Designing a minibinder for a UspA domain-containing protein

The target is a UspA domain-containing protein: MSDAVSQPTVRRPHRPVIVGIVPGQPARVLREASHYARLHGASLLVAHVDVTRFVSYEDPDGYVHTAPINLDAIPGEALEAQLRDEASRSLSGVDVAWQLEMLAGDPALAMKDLAERTDARLIVVGTRKRGIGDSIREFFTGSVAARLAHRQPRPILVVPTGEPVKDDEDPWRERRSWPEEL

The starting minibinder is: SKILNIFRLVLAQLKRVIKNVGNEKVRKKIFKMLDDARKSEGKEMEKLIEEVIKEAKKAIKEMDPEKDFDDIGILKYIILLLKKLLKEVKKNN

A model of the two together, with the target as the first chain:
Amino acid sequence: MSDAVSQPTVRRPHRPVIVGIVPGQPARVLREASHYARLHGASLLVAHVDVTRFVSYEDPDGYVHTAPINLDAIPGEALEAQLRDEASRSLSGVDVAWQLEMLAGDPALAMKDLAERTDARLIVVGTRKRGIGDSIREFFTGSVAARLAHRQPRPILVVPTGEPVKDDEDPWRERRSWPEEL
Amino acid sequence: SKILNIFRLVLAQLKRVIKNVGNEKVRKKIFKMLDDARKSEGKEMEKLIEEVIKEAKKAIKEMDPEKDFDDIGILKYIILLLKKLLKEVKKNN
Repeated sequence: MSDAVSQPTVRRPHRPVIVGIVPGQPARVLREASHYARLHGASLLVAHVDVTRFVSYEDPDGYVHTAPINLDAIPGEALEAQLRDEASRSLSGVDVAWQLEMLAGDPALAMKDLAERTDARLIVVGTRKRGIGDSIREFFTGSVAARLAHRQPRPILVVPTGEPVKDDEDPWRERRSWPEEL
Repeated sequence: SKILNIFRLVLAQLKRVIKNVGNEKVRKKIFKMLDDARKSEGKEMEKLIEEVIKEAKKAIKEMDPEKDFDDIGILKYIILLLKKLLKEVKKNN
């Protein structure tokens, strides 16, 4: 399958490995997911959930339309291009069929819905980077595994992306004061 | 107007999201408040959105982080989206 042609109404991989990504994520998340996709002879469905957008409607062909609430936000096409470039670089030299899926809404609910629609074999997520970046996006990525385990039965693979916390360290203490920072 | 319709579509989406909250009391209360906000406009909508945010934050504070992590996650997403919506509603008012 050298060319994953987008067909709006029925194009879903059969029983894929799904991997959730965010901008700037270490390549190892995608590479681990690709390893498991190859082990199963499956394609890799690379997904990003944009929590800053909402689903405005779904057209008759099944294509989901999203819109930003804030017109000053990064345009969706620019974010998609950035993530496609990052995925291409991370998967460079890897013999796996993959495609990018842009989702919107609550990360765990959106990922659960995608896994159900595709009858996914495995859901792969990374952990939050310690002390880096857009904490809202990375916070939701970090907690998504627990929420997915709560809401759906498919196996979840968590790929660590940062330095492990020490046994006596509070994982929340240095990076944010929650919930009072909102 | 088209802008008001966008505001109402966001609130309608959040009504669908809140249905996933397991805590029945919180789910029912926030759903009704979102529906009231959706049916409003202008300064009234601004006020009602602020009240939903306050109520959702109150609910999170009363929850157990270990037992209620999924409900908290949903409520945090709702708060995030409502804060962005509130900013746009204020600009339109």

All structures and outcomes here are computed predictions, not measurements.

Is complex formation favoured or disfavoured by the binder substitutions D70->Q and Y77->V?

Result: Strongly disfavoured in the prediction, so the start remains the current lead. Binder D70 forms salt bridges with target R147 and R151, while Y77 rests against target V51, G105 and D106. The candidate cannot be placed reliably on the target. Losing the charge, the ring or both could be responsible.

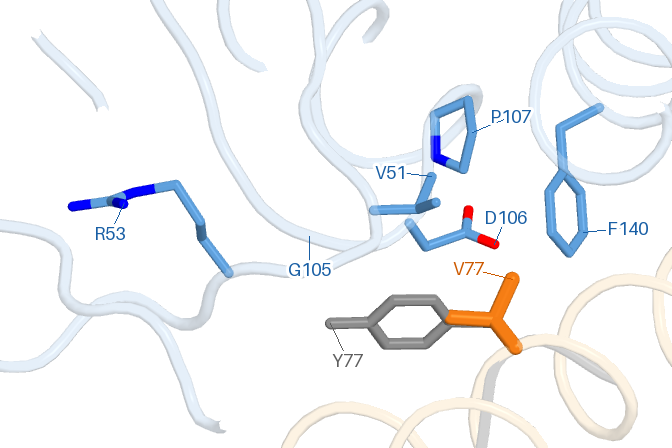
Y77->V overlaid on the earlier pose near target V51, G105 and D106, with the old side chain gray, the new one orange and target residues blue. Dashes in these pictures mark polar contacts in a single prediction; only those that persist from model to model count as bonds in the text.

Quick check on G22->E with K57->V: gain, loss, or wash?

Result: A predicted gain, and both substitutions carry forward. Binder loop residue G22 has no stable contact, whereas glutamate reaches target H150 with a hydrogen bond. In helix 3, valine gives up a marginal contact with target L182. The new bond plausibly helps, though neither substitution is tested alone.

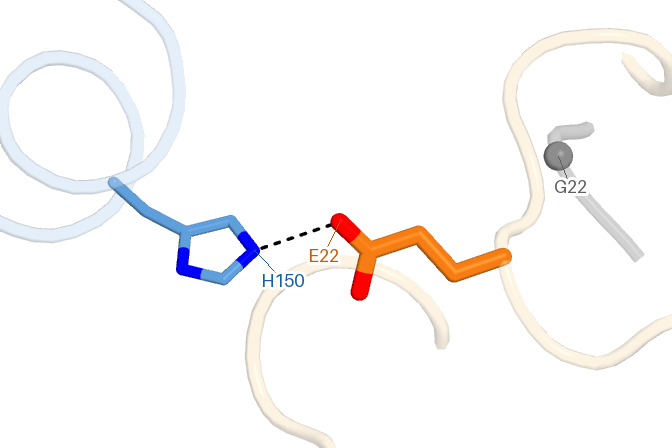
G22->E beside target H150.

Is the candidate with Y77->F and L80->W worth synthesizing for tighter binding?

Result: No, it is predicted to bind far worse. In binder helix 4, F77 keeps tyrosine's neighbours but lacks its hydroxyl. W80 extends beyond target V51 to T52 and I136, while binder K84 loses T52. Crowding or the missing hydroxyl may outweigh the added contact.

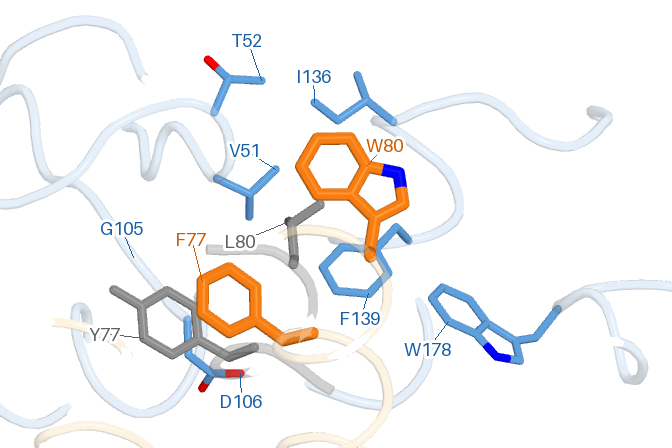
Y77->F and L80->W near target V51, T52, G105, D106 and I136.

Do I6->H and I74->L favour or disfavour complex formation?

Result: Formation is predicted to be favoured, and this candidate becomes the current lead. In helix 1, binder I6 lacks a steady partner, but histidine nestles against target F54 and L71 and hydrogen-bonds to the backbone of P68 and I69. In helix 4, L74 keeps target L109 and adds R147. Either substitution may contribute.

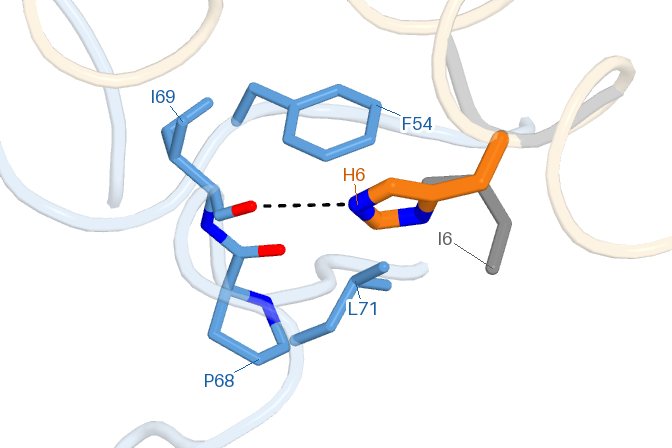
I6->H near target F54, P68, I69 and L71, with the old binder overlaid on the new pose.

F7->Y with L74->E: gain, loss, or wash?

Result: A large predicted loss. Binder Y7 loses a faint contact with target L71. E74 forms salt bridges with target R147 and R151 but sits near the negative D106, and both it and binder N20 lose target L109. Repulsion and lost hydrophobic contact probably outweigh the bridges.

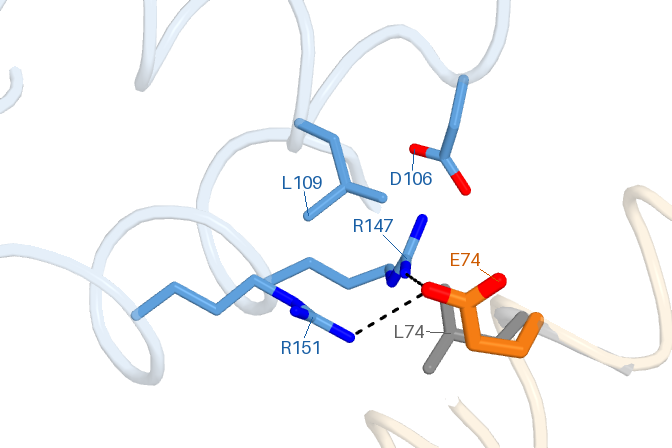
L74->E among target D106, L109, R147 and R151.

Is L9->F with K76->T worth making if the goal is tighter binding?

Result: No, weaker binding is predicted. Binder F9 keeps target F54 and adds S56, while position 76 shifts from target F139 to F140. New contacts appear elsewhere, but binder H6 loses its hydrogen bond to target P68, which may be part of the cost.

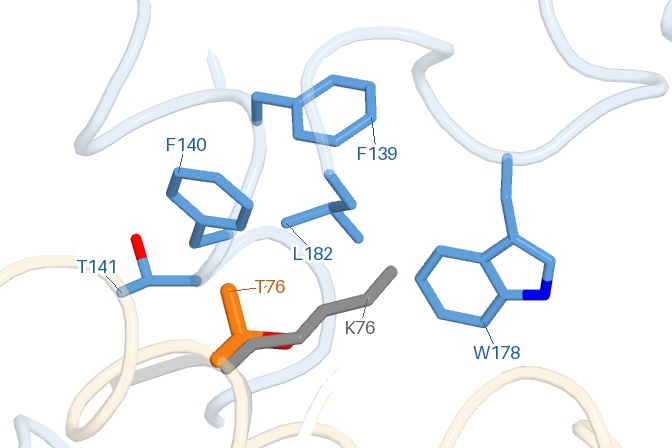
K76->T near target F139 and F140.

Is the complex favoured or disfavoured by L74->F and E88->D?

Result: Strongly disfavoured, by prediction. Binder F74 adds contacts with target D106 and R151, while D88 sits near the like-charged target D72. Binder H6, K84 and K91 lose target F54, I69 and D72 respectively, suggesting that the pair disturbs the wider fit.

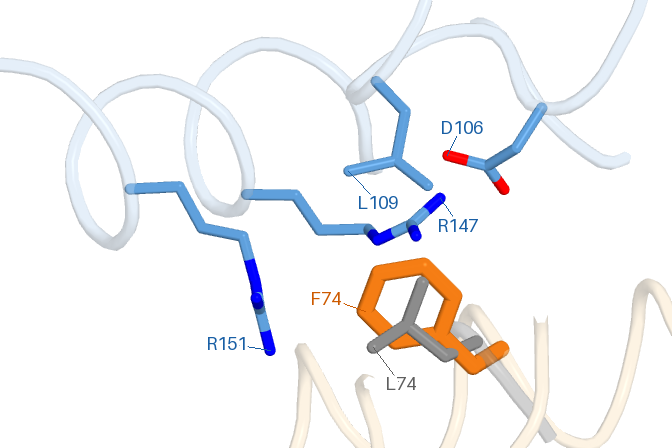
L74->F among target D106, L109, R147 and R151.

Quick check on F7->Y with E88->D: gain, loss, or wash?

Result: A predicted wash, so neither is kept. Binder Y7 has no stable partner. D88 retains the hydrogen bond to target L71's backbone and adds one to N70, despite lying near D72. Since this pair is tolerated, the substitutions at position 74 probably drive the earlier losses involving Y7 and D88.

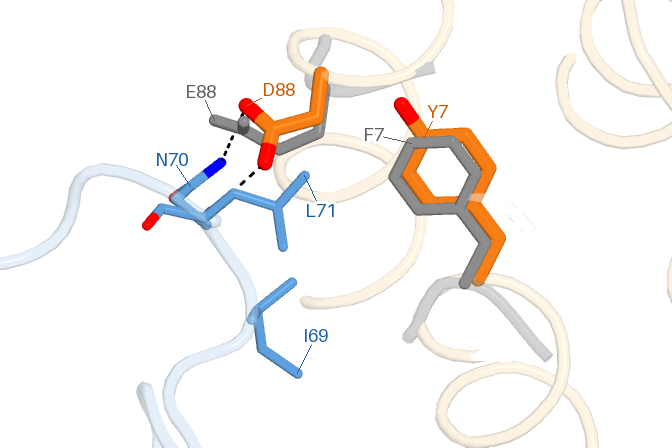
E88->D and F7->Y near target I69, N70 and L71.

Is the L85->E candidate worth synthesizing for tighter binding?

Result: No, it is expected to bind worse. Both side chains only graze target I69 from helix 4, so local contacts explain little. Elsewhere, some contacts are gained, but binder K91 loses its salt bridge to target D72, a possible contributor.

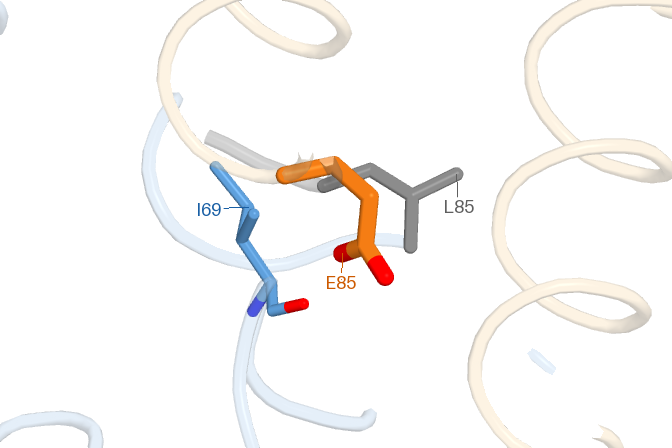
L85->E beside target I69.

Is complex formation favoured or disfavoured by D70->E and K76->Q?

Result: The prediction strongly disfavours it. Binder E70 keeps the salt bridges to target R147 and R151, and Q76 still meets target F139. The contacts do not explain the drop, which could reflect the longer acid, the lost positive charge or both.

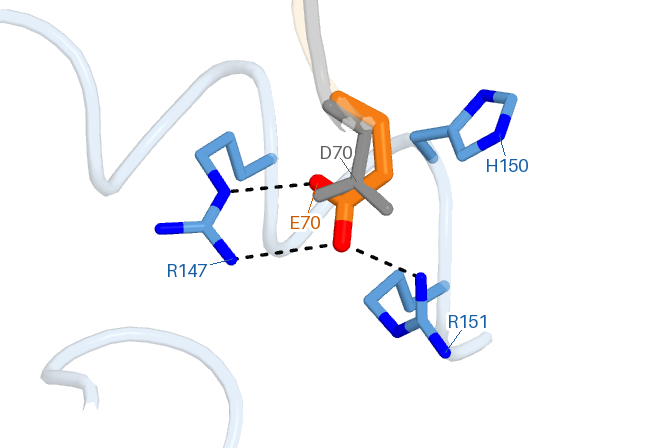
D70->E facing target R147, H150 and R151.

L80->R: gain, loss, or wash?

Result: A wash in the prediction, and leucine stays. Arginine keeps target V51 but gives up I136 and F139. Among other shifts, binder E66 gains a salt bridge to target R137 while K91 loses its own to target D72, so the changes may cancel.

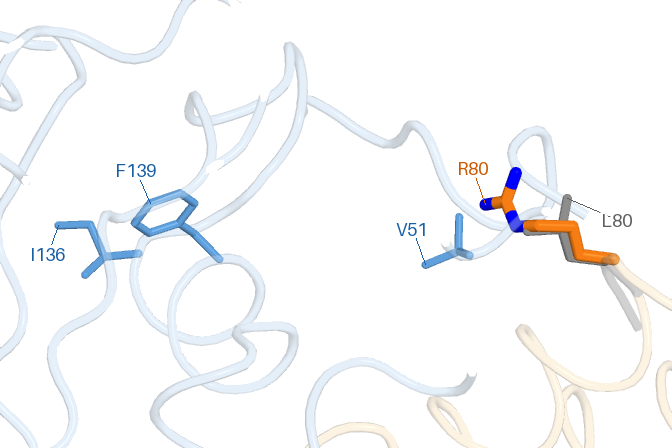
L80->R near target V51, I136 and F139.

Is Q13->H worth making if the goal is tighter binding?

Result: Yes, likely so. It is predicted to bind better and becomes the current lead. Both residues touch target F54 and V55 from helix 1. A ring may suit that hydrophobic surface better, but the contacts, some of which disappear elsewhere, do not explain the gain.

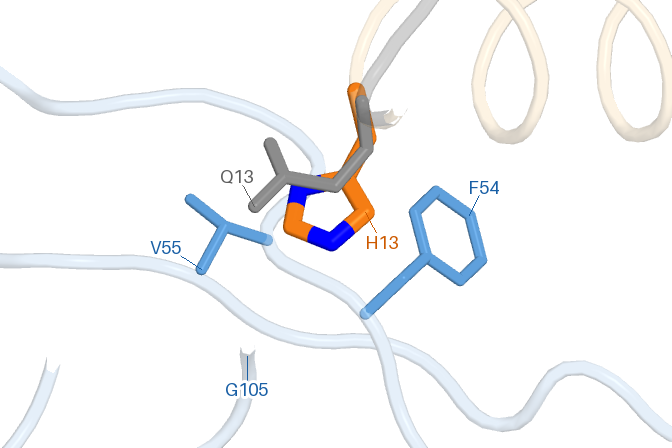
Q13->H against target F54 and V55.

Does K84->L favour or disfavour the complex?

Result: Neither; predicted formation is about the same, and lysine stays. Leucine touches target T52 and I69 just as lysine does, suggesting that this helix 4 position relies on its hydrocarbon portion more than its charge.

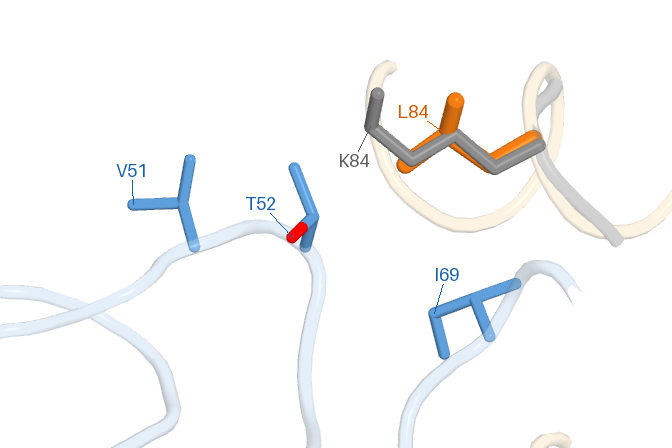
K84->L beside target T52 and I69.

Quick check on N20->W: gain, loss, or wash?

Result: A computed wash, so it is not kept. Binder W20 preserves the contact with target L109 and the backbone hydrogen bond to R151, and also leans against R151. The extra surface brings no evident benefit.

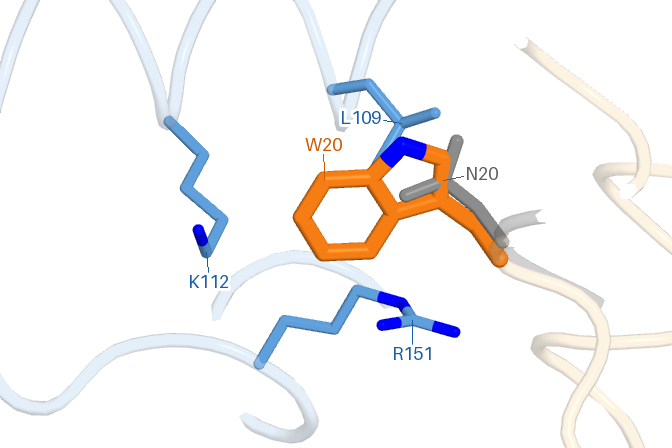
N20->W near target L109 and R151.

Is the candidate with H6->F and E22->Q worth synthesizing for tighter binding?

Result: No, its predicted binding is far worse. Binder F6 occupies the same target patch but cannot make histidine's hydrogen bonds to the P68 and I69 backbone. Q22 still hydrogen-bonds to target H150, without the charge or close packing. The missing backbone bonds are a plausible cause, though not an isolated one.

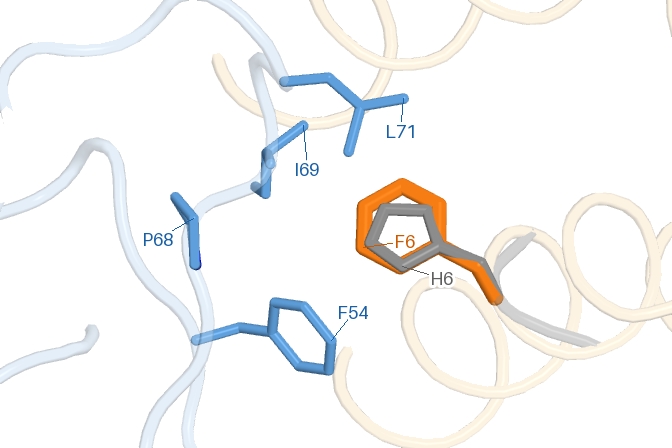
H6->F near target F54, P68, I69 and L71, with the old binder overlaid on the new pose.

Is complex formation favoured or disfavoured by N20->H?

Result: Neither, by prediction, and asparagine stays. Binder H20 keeps target L109 and the backbone hydrogen bond to R151. As with tryptophan, that bond seems indifferent to the side chain.

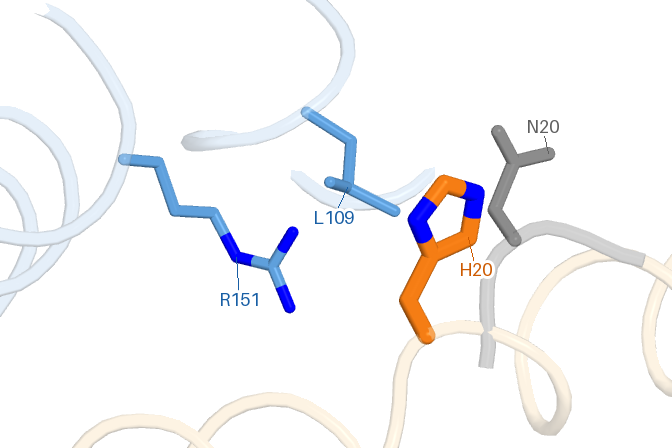
N20->H near target L109 and R151.

H13->Y with E22->T: gain, loss, or wash?

Result: A predicted loss. Binder Y13 still lies against target F54 and V55, but T22 loses target H150 altogether. Threonine is probably too short to reach it, although tyrosine may also carry a cost.

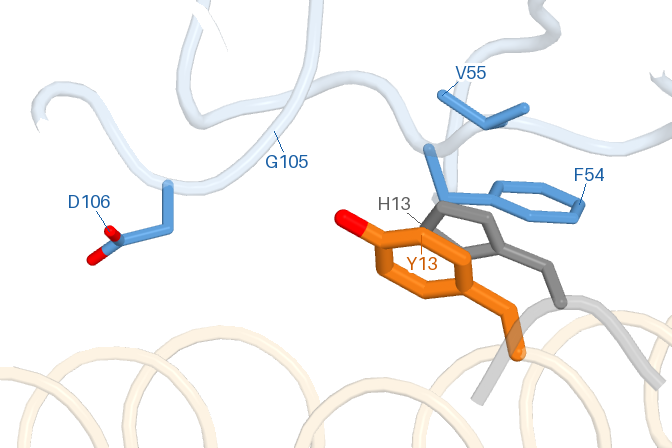
H13->Y beside target F54 and V55.

Is L74->S with L80->M worth making for tighter binding?

Result: No, it is expected to bind worse. Binder M80 keeps target V51, while S74 trades packing against target D106, L109 and R147 for a hydrogen bond to R147. This again suggests that leucine fits position 74 well, though methionine's share is unknown.

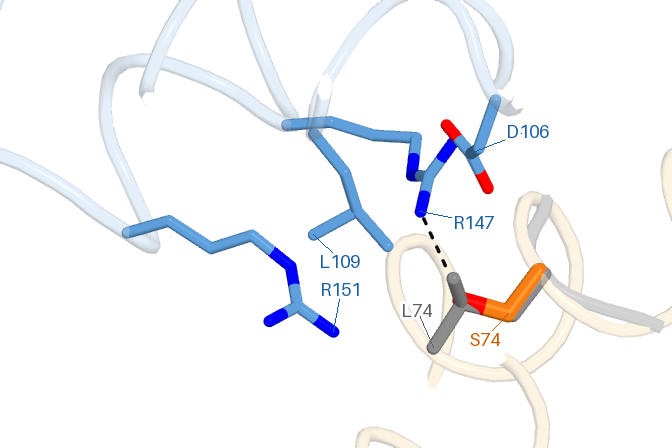
L74->S among target D106, L109, R147 and R151.

The best design carries I6->H, Q13->H, G22->E, K57->V and I74->L, and is predicted to bind far better than the start, with a confidently modelled interface: SKILNHFRLVLAHLKRVIKNVENEKVRKKIFKMLDDARKSEGKEMEKLIEEVIKEAVKAIKEMDPEKDFDDIGLLKYIILLLKKLLKEVKKNN

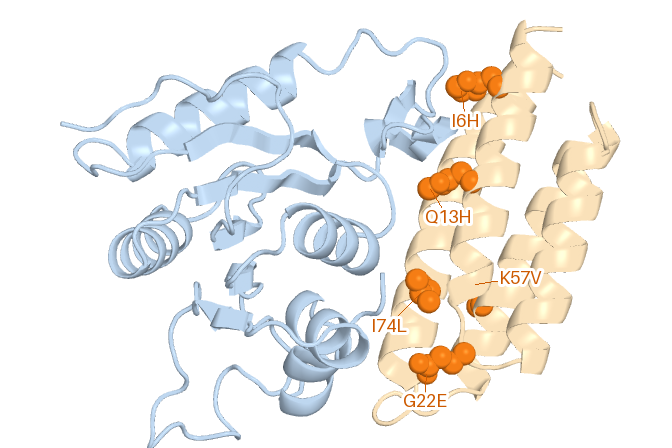
The final complex, with the target pale blue, the binder pale orange and side chains that differ from the start as orange spheres.

The predictions favour a binder that engages this target through helices 1 and 4. In helix 1, H6, L9, V10 and H13 gather around target F54. Histidine appears to suit position 6 by combining ring contact with hydrogen bonds to the target backbone, and it outperforms glutamine at 13. Binder R16 bonds to the backbone of target V55, and loop position 22 seems to want glutamate's reach toward target H150.

In helix 4, the favoured arrangement places F69 and the short acid D70 against the target helix bearing R147, H150 and R151, leucine 74 against target L109, and tyrosine 77 against target G105 and D106. Binder L80, L81 and K84 offer hydrocarbon surface to target V51, T52 and I69, while E88 and K91 make polar links to the target loop from N70 to D72.

Binder positions 7, 20, 84 and 88 tolerate the alternatives tried, as does 80 with arginine. The predictions argue against glutamate at 85 and, on the less direct evidence of paired substitutions, against acidic, aromatic or small polar residues at 74, tryptophan at 80, and replacing H6, E22, D70, K76 or Y77, even with a close chemical relative.